# Shaping a minibinder for a plant sphingosine kinase

A lone tryptophan sits in a helix of our target, the DAGKc domain of Arabidopsis thaliana sphingosine kinase 2. What should an 82-residue minibinder offer the surface around it? Every structure and binding outcome here is computed, not measured.

Target sequence: GRPKRLLVFVNPFGGKKSAREIFVKEVKPLFEDADVQLEIQETKYQLHAKEFVKSMDVSKYDGIVCVSGDGILVEVVNGLLERADWRNALKLPIGMVPAGTGNGMIKSLLDTVGLRCCANSATISIIRGHKRSVDVATIAQGN

Starting binder: QNEVDPKERFKGPIRRLRRGNLSYEIDPKKQTITFRRKSDGKEIEIPFDNIRMRRAPFWLGGEDEDADLLLALHLLANDAFQ

The predicted pose of the binder on its target:
């Protein structure tokens, strides 16, 4: 179904074409026009997104959106996996919106699936709510 | 449970992929993935036994298996080089 409440991570830094500028001008209005409620977290330091998702109440959201930055995506995935309740937390869908710089992997991934590598197309895909199961992977050192 | 067995996921012939500053070689007979960073030639080899894979829902269009594989490889490369 279509998401109603999303947690959004945005990297506010990125030079002249910052992820925040693209988010405010292109991404946020599309979500608002679709009646999607947003909780916006502008990342302030390395590992901010990871720490937030490790401790958050997952029941508050229908999904997580990473606006820009391969690093934010990595932090979110690893943070969810490090939770004691990771099986439940990992049910939360994850979206990727390319914006600004540092999106090499996200852009490559979106191009591979035939989406145009732009913020608008990625946002519309999230609003439509179509999900698929993909593999996430980490290096384990036993327990 | 959403756990994925790397031996099953990566079975078949050797697969080699290149994206940006990284290349990946998945060798099912050796049961390893080798990451090579183009900028400095650094190479890291990770055995399948050290990999934990899980399925997660993403808002990602299409059904391209290469996209699924690239995401997993990117996440592993991030861990391996850190």
């Amino acid at each position: 179904g279509r998401p109603k409440r999303l947690l959004v991570f945005v990297n506010p830094f990125g030079g002249k074409k910052s992820a925040r500028e693209i988010f405010v001008k292109e991404v946020k209005p599309l979500f608002e026009d679709a009646d999607v409620q947003l909780e916006i977290q502008e990342t302030k330091y390395q590992l901010h997104a990871k720490e937030f998702v490790k401790s958050m109440d997952v029941s508050k959201y229908d999904g997580i959106v990473c606006v820009s930055g391969d690093g934010i995506l990595v932090e979110v995935v690893n943070g969810l996996l490090e939770r004691a309740d990771w099986r439940n937390a990992l049910k939360l869908p994850i979206g990727m919106v390319p914006a600004g710089t540092g999106n090499g992997m996200i852009k490559s991934l979106l191009d591979t699936v035939g989406l145009r590598c732009c913020a608008n197309s990625a946002t519309i895909s999230i609003i439509r709510g179509h999900k698929r199961s993909v593999d996430v992977a980490t290096i384990a050192q036993g327990n | 449970q959403n756990e994925v067995d790397p031996k099953e996921r990566f079975k078949g012939p050797i697969r080699r992929l290149r994206r940006g500053n990284l290349s990946y070689e998945i060798d099912p007979k050796k049961q390893t993935i080798t990451f090579r960073r183009k900028s400095d030639g650094k190479e890291i080899e990770i055995p399948f036994d050290n990999i934990r894979m899980r399925r997660a829902p993403f808002w990602l269009g299409g059904e391209d298996e290469d996209a699924d594989l690239l995401l997993a490889l990117h996440l592993l490369a991030n861990d391996a080089f850190q």

Mutations always belong to the binder, and each candidate is compared with the parent sequence, the best design so far.

## 1. R52→Y + L60→I + A67→W + N78→V

Binder R52 pairs with the backbone of target T138, while L60, A67 and N78 touch target L109, T112 and V74, respectively. What happens when all four change?

Predicted binding is essentially unchanged, and the parent sequence stays. Y52 preserves the pairing, I60 shifts toward target L110, and W67 and V78 reach target M96 and M105. Gains may offset lost hydrogen bonds to target R132.

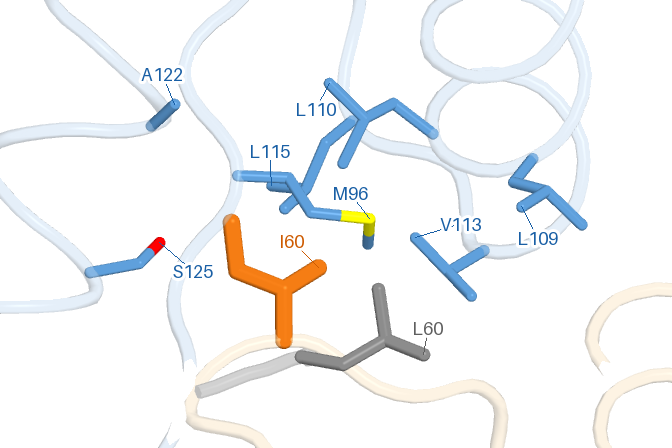
L60→I near target L109, L110 and L115, with the old side chain gray, the new orange and target residues blue. The close-ups each come from a single predicted structure, whose polar contacts are dashed; the description keeps to bonds found in a majority of the models.

## 2. R19→L + R54→W + F58→Q + A67→W

Binder R19 hydrogen-bonds to target S108, R54 lies against target W86, F58 nestles among target L73, I94 and M96, and A67 meets target T112. How does redistributing the aromatic rings fare?

It ranks far worse and is dropped. W54 retains its neighbors, but Q58 loses target L73, M96 and V136. A polar amide in that hydrophobic patch is a likely cause, though not an isolated one.

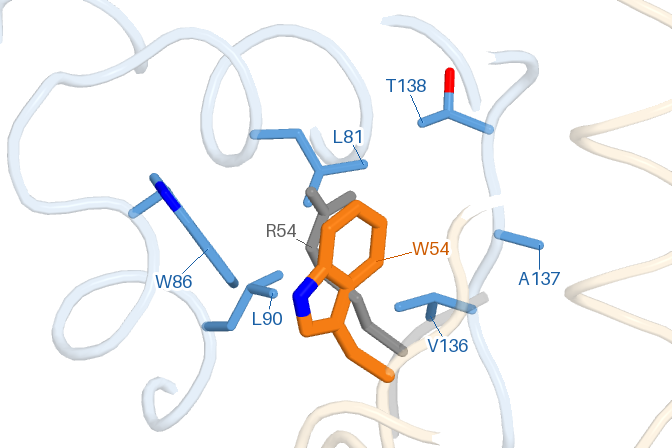
R54→W beside target L81, W86 and L90.

## 3. I46→W + R55→I + H74→W

On the binder's strands, I46 touches target I139 and R55 forms a salt bridge with target D135. Helical H74 meets target D70 and M105. Would more hydrophobic bulk suit these places?

The candidate underperforms badly in silico and is discarded. Its placement on the target is too uncertain for contacts to explain why.

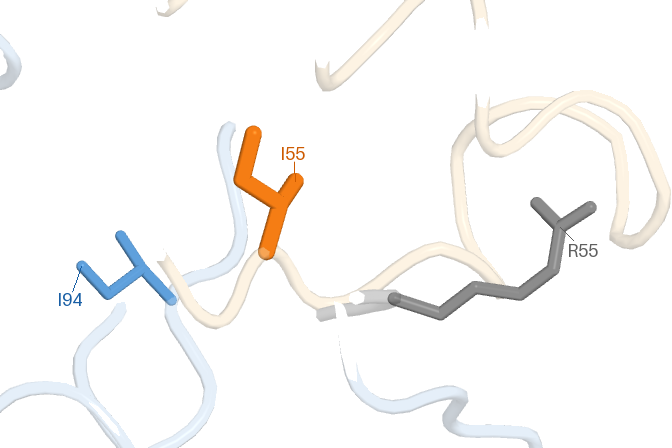
R55→I near target I94, with the old binder overlaid on the new pose.

## 4. G62→V + E63→W + D64→A + L75→I

Binder loop residues G62 and D64 hydrogen-bond to target R132, which E63 grazes. Helical L75 touches target V74 and V136. What does a greasier loop bring?

The ranking hardly moves, so the parent sequence remains. W63 settles against target M96, L109 and L110, perhaps compensating for the lost hydrogen bonds, while I75 shifts to target L73 and V77.

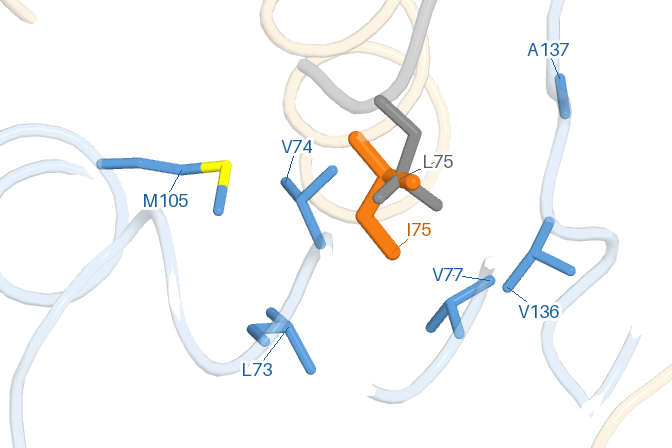
L75→I among target L73, V74, V77 and V136.

## 5. G62→D + L75→A + D79→S

Binder G62 bonds to target R132, L75 covers target V74 and V136, and D79 hydrogen-bonds to the backbone of target I139. What follows from adding loop charge and trimming the helix's side chains?

Predicted binding is sharply reduced, and nothing is kept. D62 finds no lasting partner, A75 only brushes the target, and S79 loses the hydrogen bond. Stripping away hydrophobic packing plausibly contributes.

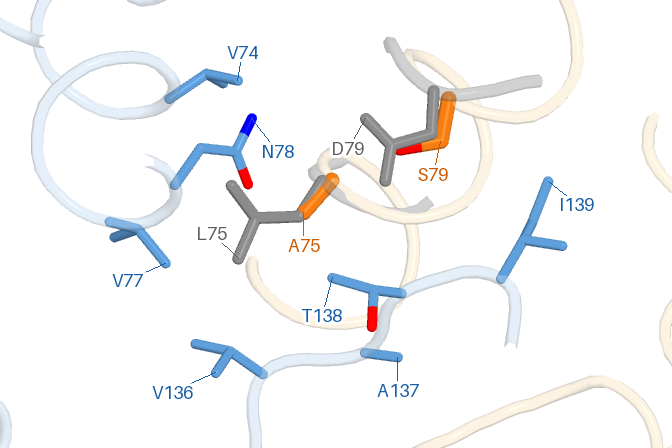
L75→A + D79→S near target V74, V136 and I139.

## 6. L60→F

Binder L60 rests against target L109, V113 and R132. Does a ring make a difference in this loop?

Predicted binding is about the same, and leucine stays. F60 reaches target M96, but binder R55 loses its salt bridge, possibly an even trade.

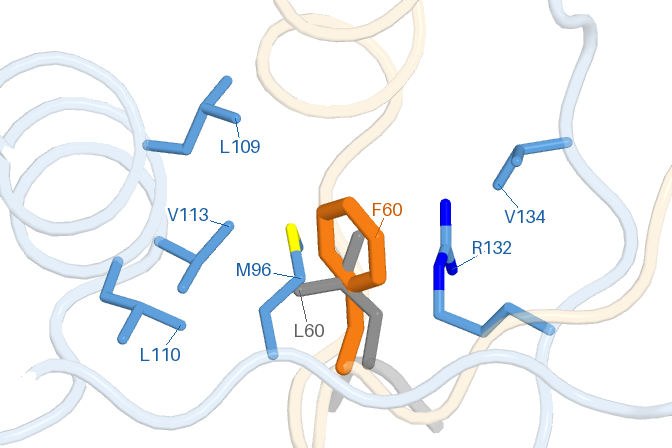
L60→F near target M96, L109 and R132.

## 7. R19→K

From the binder's first strand, R19 hydrogen-bonds to target S108. Can lysine stand in?

It ranks about level and is not adopted. K19 touches target S108 without the hydrogen bond, suggesting that this bond matters little.

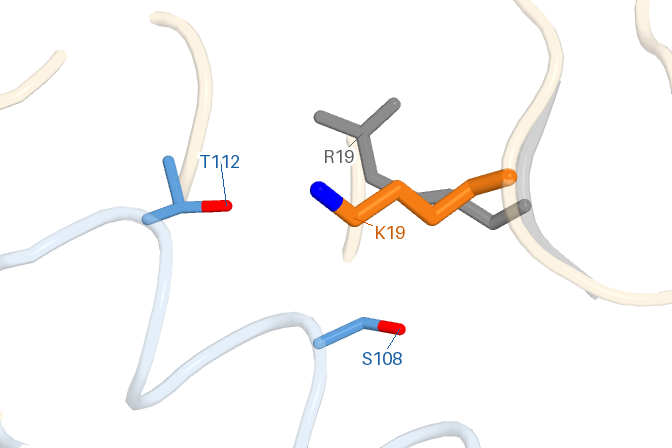
R19→K beside target S108 and T112.

## 8. W59→Y

Binder loop residue W59 occupies a pocket that includes target L6, G63, P93 and I126. How does a smaller ring bearing a hydroxyl compare?

Predicted binding is improved, making this the parent sequence. Y59 gives up target L6 and G63, keeps the backbone pairing with target I94, and hydrogen-bonds to the backbone of target D62. That new bond comes and goes in later models, so ring fit may also matter.

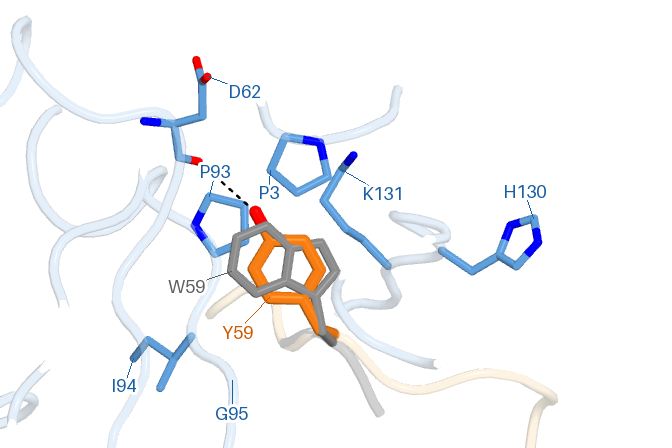
W59→Y among target D62, P93 and I94.

## 9. N2→D + L60→F + A72→P + D79→Q

Binder N2 touches target W86, and L60 touches target R132. Along the helix, A72 grazes target D135 and D79 bonds to target I139. What comes of a set that puts proline in a helix?

It outperforms the parent sequence in silico, and all four mutations carry forward. D2 forms a salt bridge with target R87, F60 meets target V134, P72 presses against target D135, and the longer Q79 adds hydrogen bonds to target A137 and T138. Closer contact along this strand may explain the gain, but no single mutation can claim it.

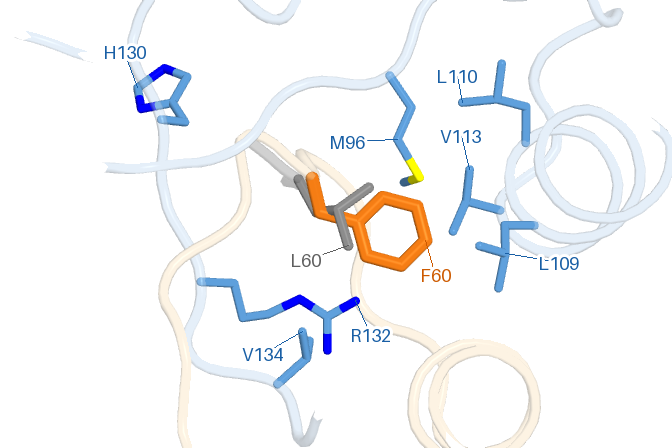
L60→F near target H130, R132 and V134.

## 10. P57→R + Y59→W + P72→A + H74→N

Binder P57 lies on target K91 and P93, Y59 fills its pocket, P72 touches target D135, and H74 touches target M105. How do two reversions combine with two new mutations?

The candidate ranks worse and is set aside. R57 adds a backbone bond to target L90 but approaches the like charge of target K131. W59 regains target L6, while A72 makes only faint contact. Either repulsion or the reversions could be responsible.

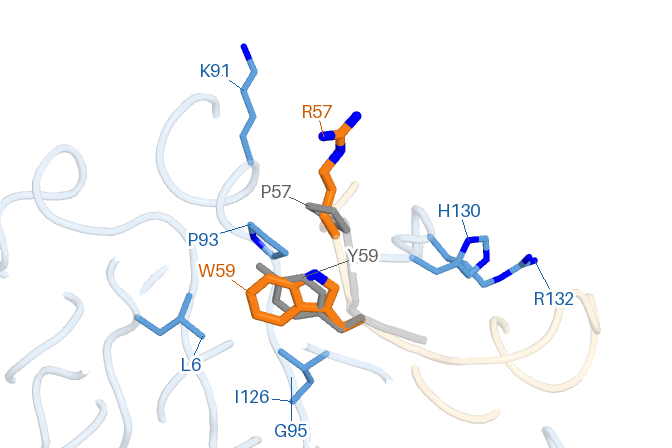
Y59→W + P57→R near target L6, K91 and P93.

## 11. Q1→H + P57→R + H74→N

Binder Q1 has no stable partner, while P57 and H74 again start on target P93 and M105. What happens with Y59 and P72 left in place?

Predicted binding is slightly improved, giving a new parent sequence. R57 bonds to the backbone of target L90, as proline's nitrogen cannot, and also to target S133. H1 stays free and N74 retains target M105. The comparison points toward the reversions as the previous candidate's problem.

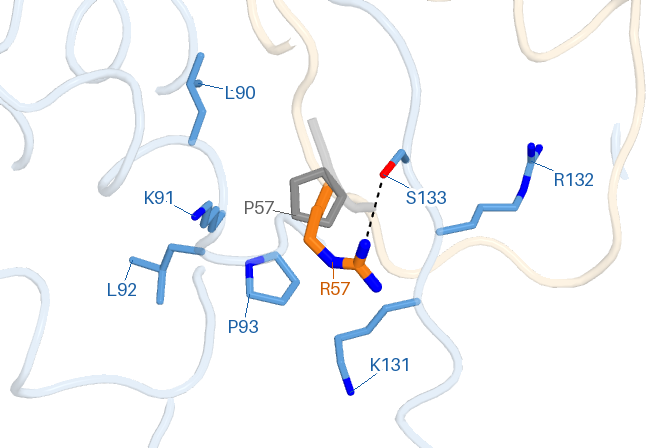
P57→R among target L90, K131 and S133.

## 12. D2→I + R19→Y + I46→W

Binder D2 touches target W86 and R87, R19 now bonds to target T112, and I46 meets target I139. Are bulky, uncharged replacements welcome?

They rank far worse and are not retained. All three keep their neighbors, so the contacts offer no clear explanation. Losing the negative charge near target R87, or crowding by W46, might contribute.

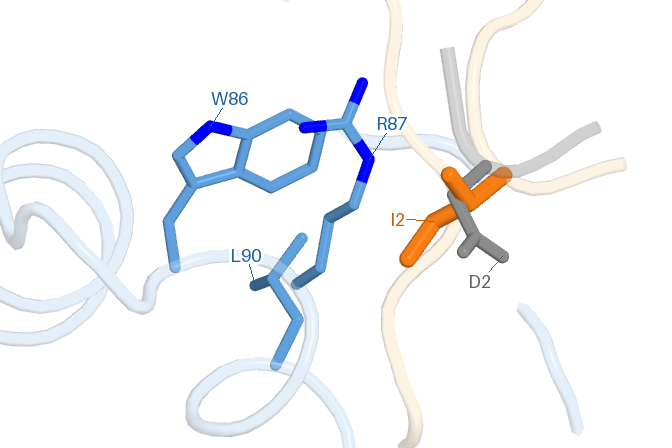
D2→I beside target W86, R87 and L90.

## 13. D2→N + Y59→W + P72→A

Binder D2 sits by target R87, Y59 bonds to target D62, and P72 contacts target D135 and V136. What if all three return to their starting identities?

Predicted binding is greatly reduced, so the parent sequence stands. N2 bonds to the backbone of target R87, but W59 lacks tyrosine's hydrogen bond and A72 scarcely reaches the strand. This echoes candidate 10 without separating the reversions.

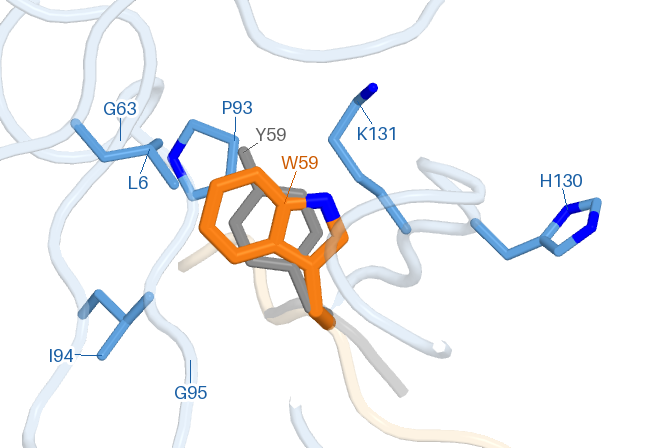
Y59→W among target L6, G63 and P93.

## 14. R52→L + R55→N + A56→F + D68→Y

Binder R52 touches target A140, and A56 touches target L90 and V136. Binder R55 and D68 form salt bridges with target D135 and R132. How does exchanging charge for packing turn out?

It underperforms heavily in silico and is rejected. F56 reaches target V77 and L81, and N55 hydrogen-bonds to target D135, but both salt bridges vanish. Their loss probably outweighs the added packing.

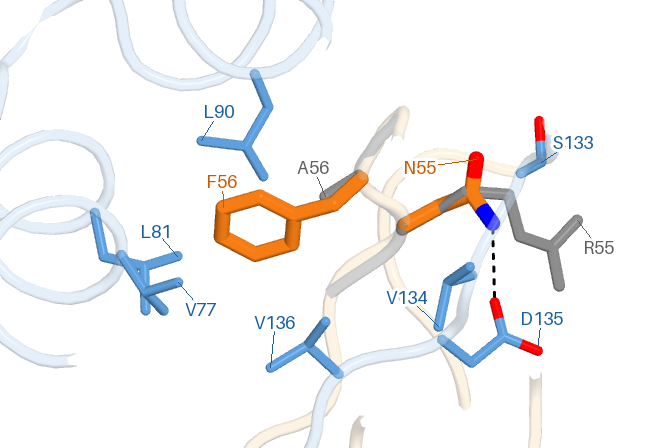
A56→F + R55→N near target V77, L81 and D135.

## What the target wants

Candidate 11 is the best overall, ranking far better than the start, with a confidently predicted interface.

Final binder: HDEVDPKERFKGPIRRLRRGNLSYEIDPKKQTITFRRKSDGKEIEIPFDNIRMRRARFYFGGEDEDADLLLPLNLLANQAFQ

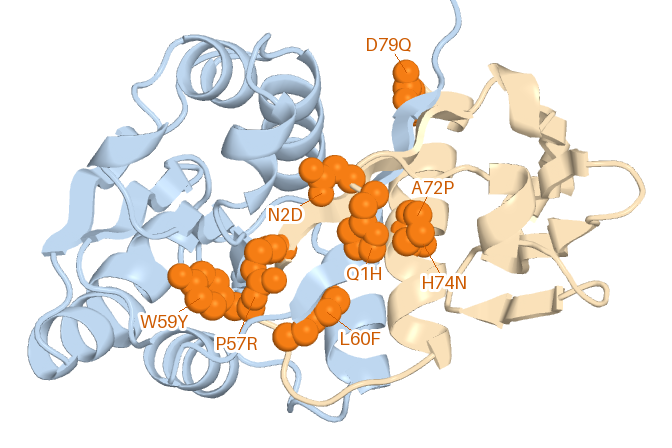
The final complex, with the target pale blue, the binder pale orange and side chains that differ from the start as orange spheres.

The predictions favor a binder strand, positions 52–58, that pairs its backbone with target R132–T138. They favor hydrophobic F58 against target I94 and M96, tyrosine over tryptophan at binder position 59, and leucine or isoleucine at 75. Complementary charges also appear useful: binder R55, D68 and D2 near target D135, R132 and R87, respectively. Binder P72 and Q79 add contact along the target strand, while positions 19 and 60 tolerate some variation.

Most of this evidence comes from grouped mutations. With that caution, the predictions argue against a polar residue at binder position 58, alanine at 75, tryptophan at 46, and trading salt bridges for bulk.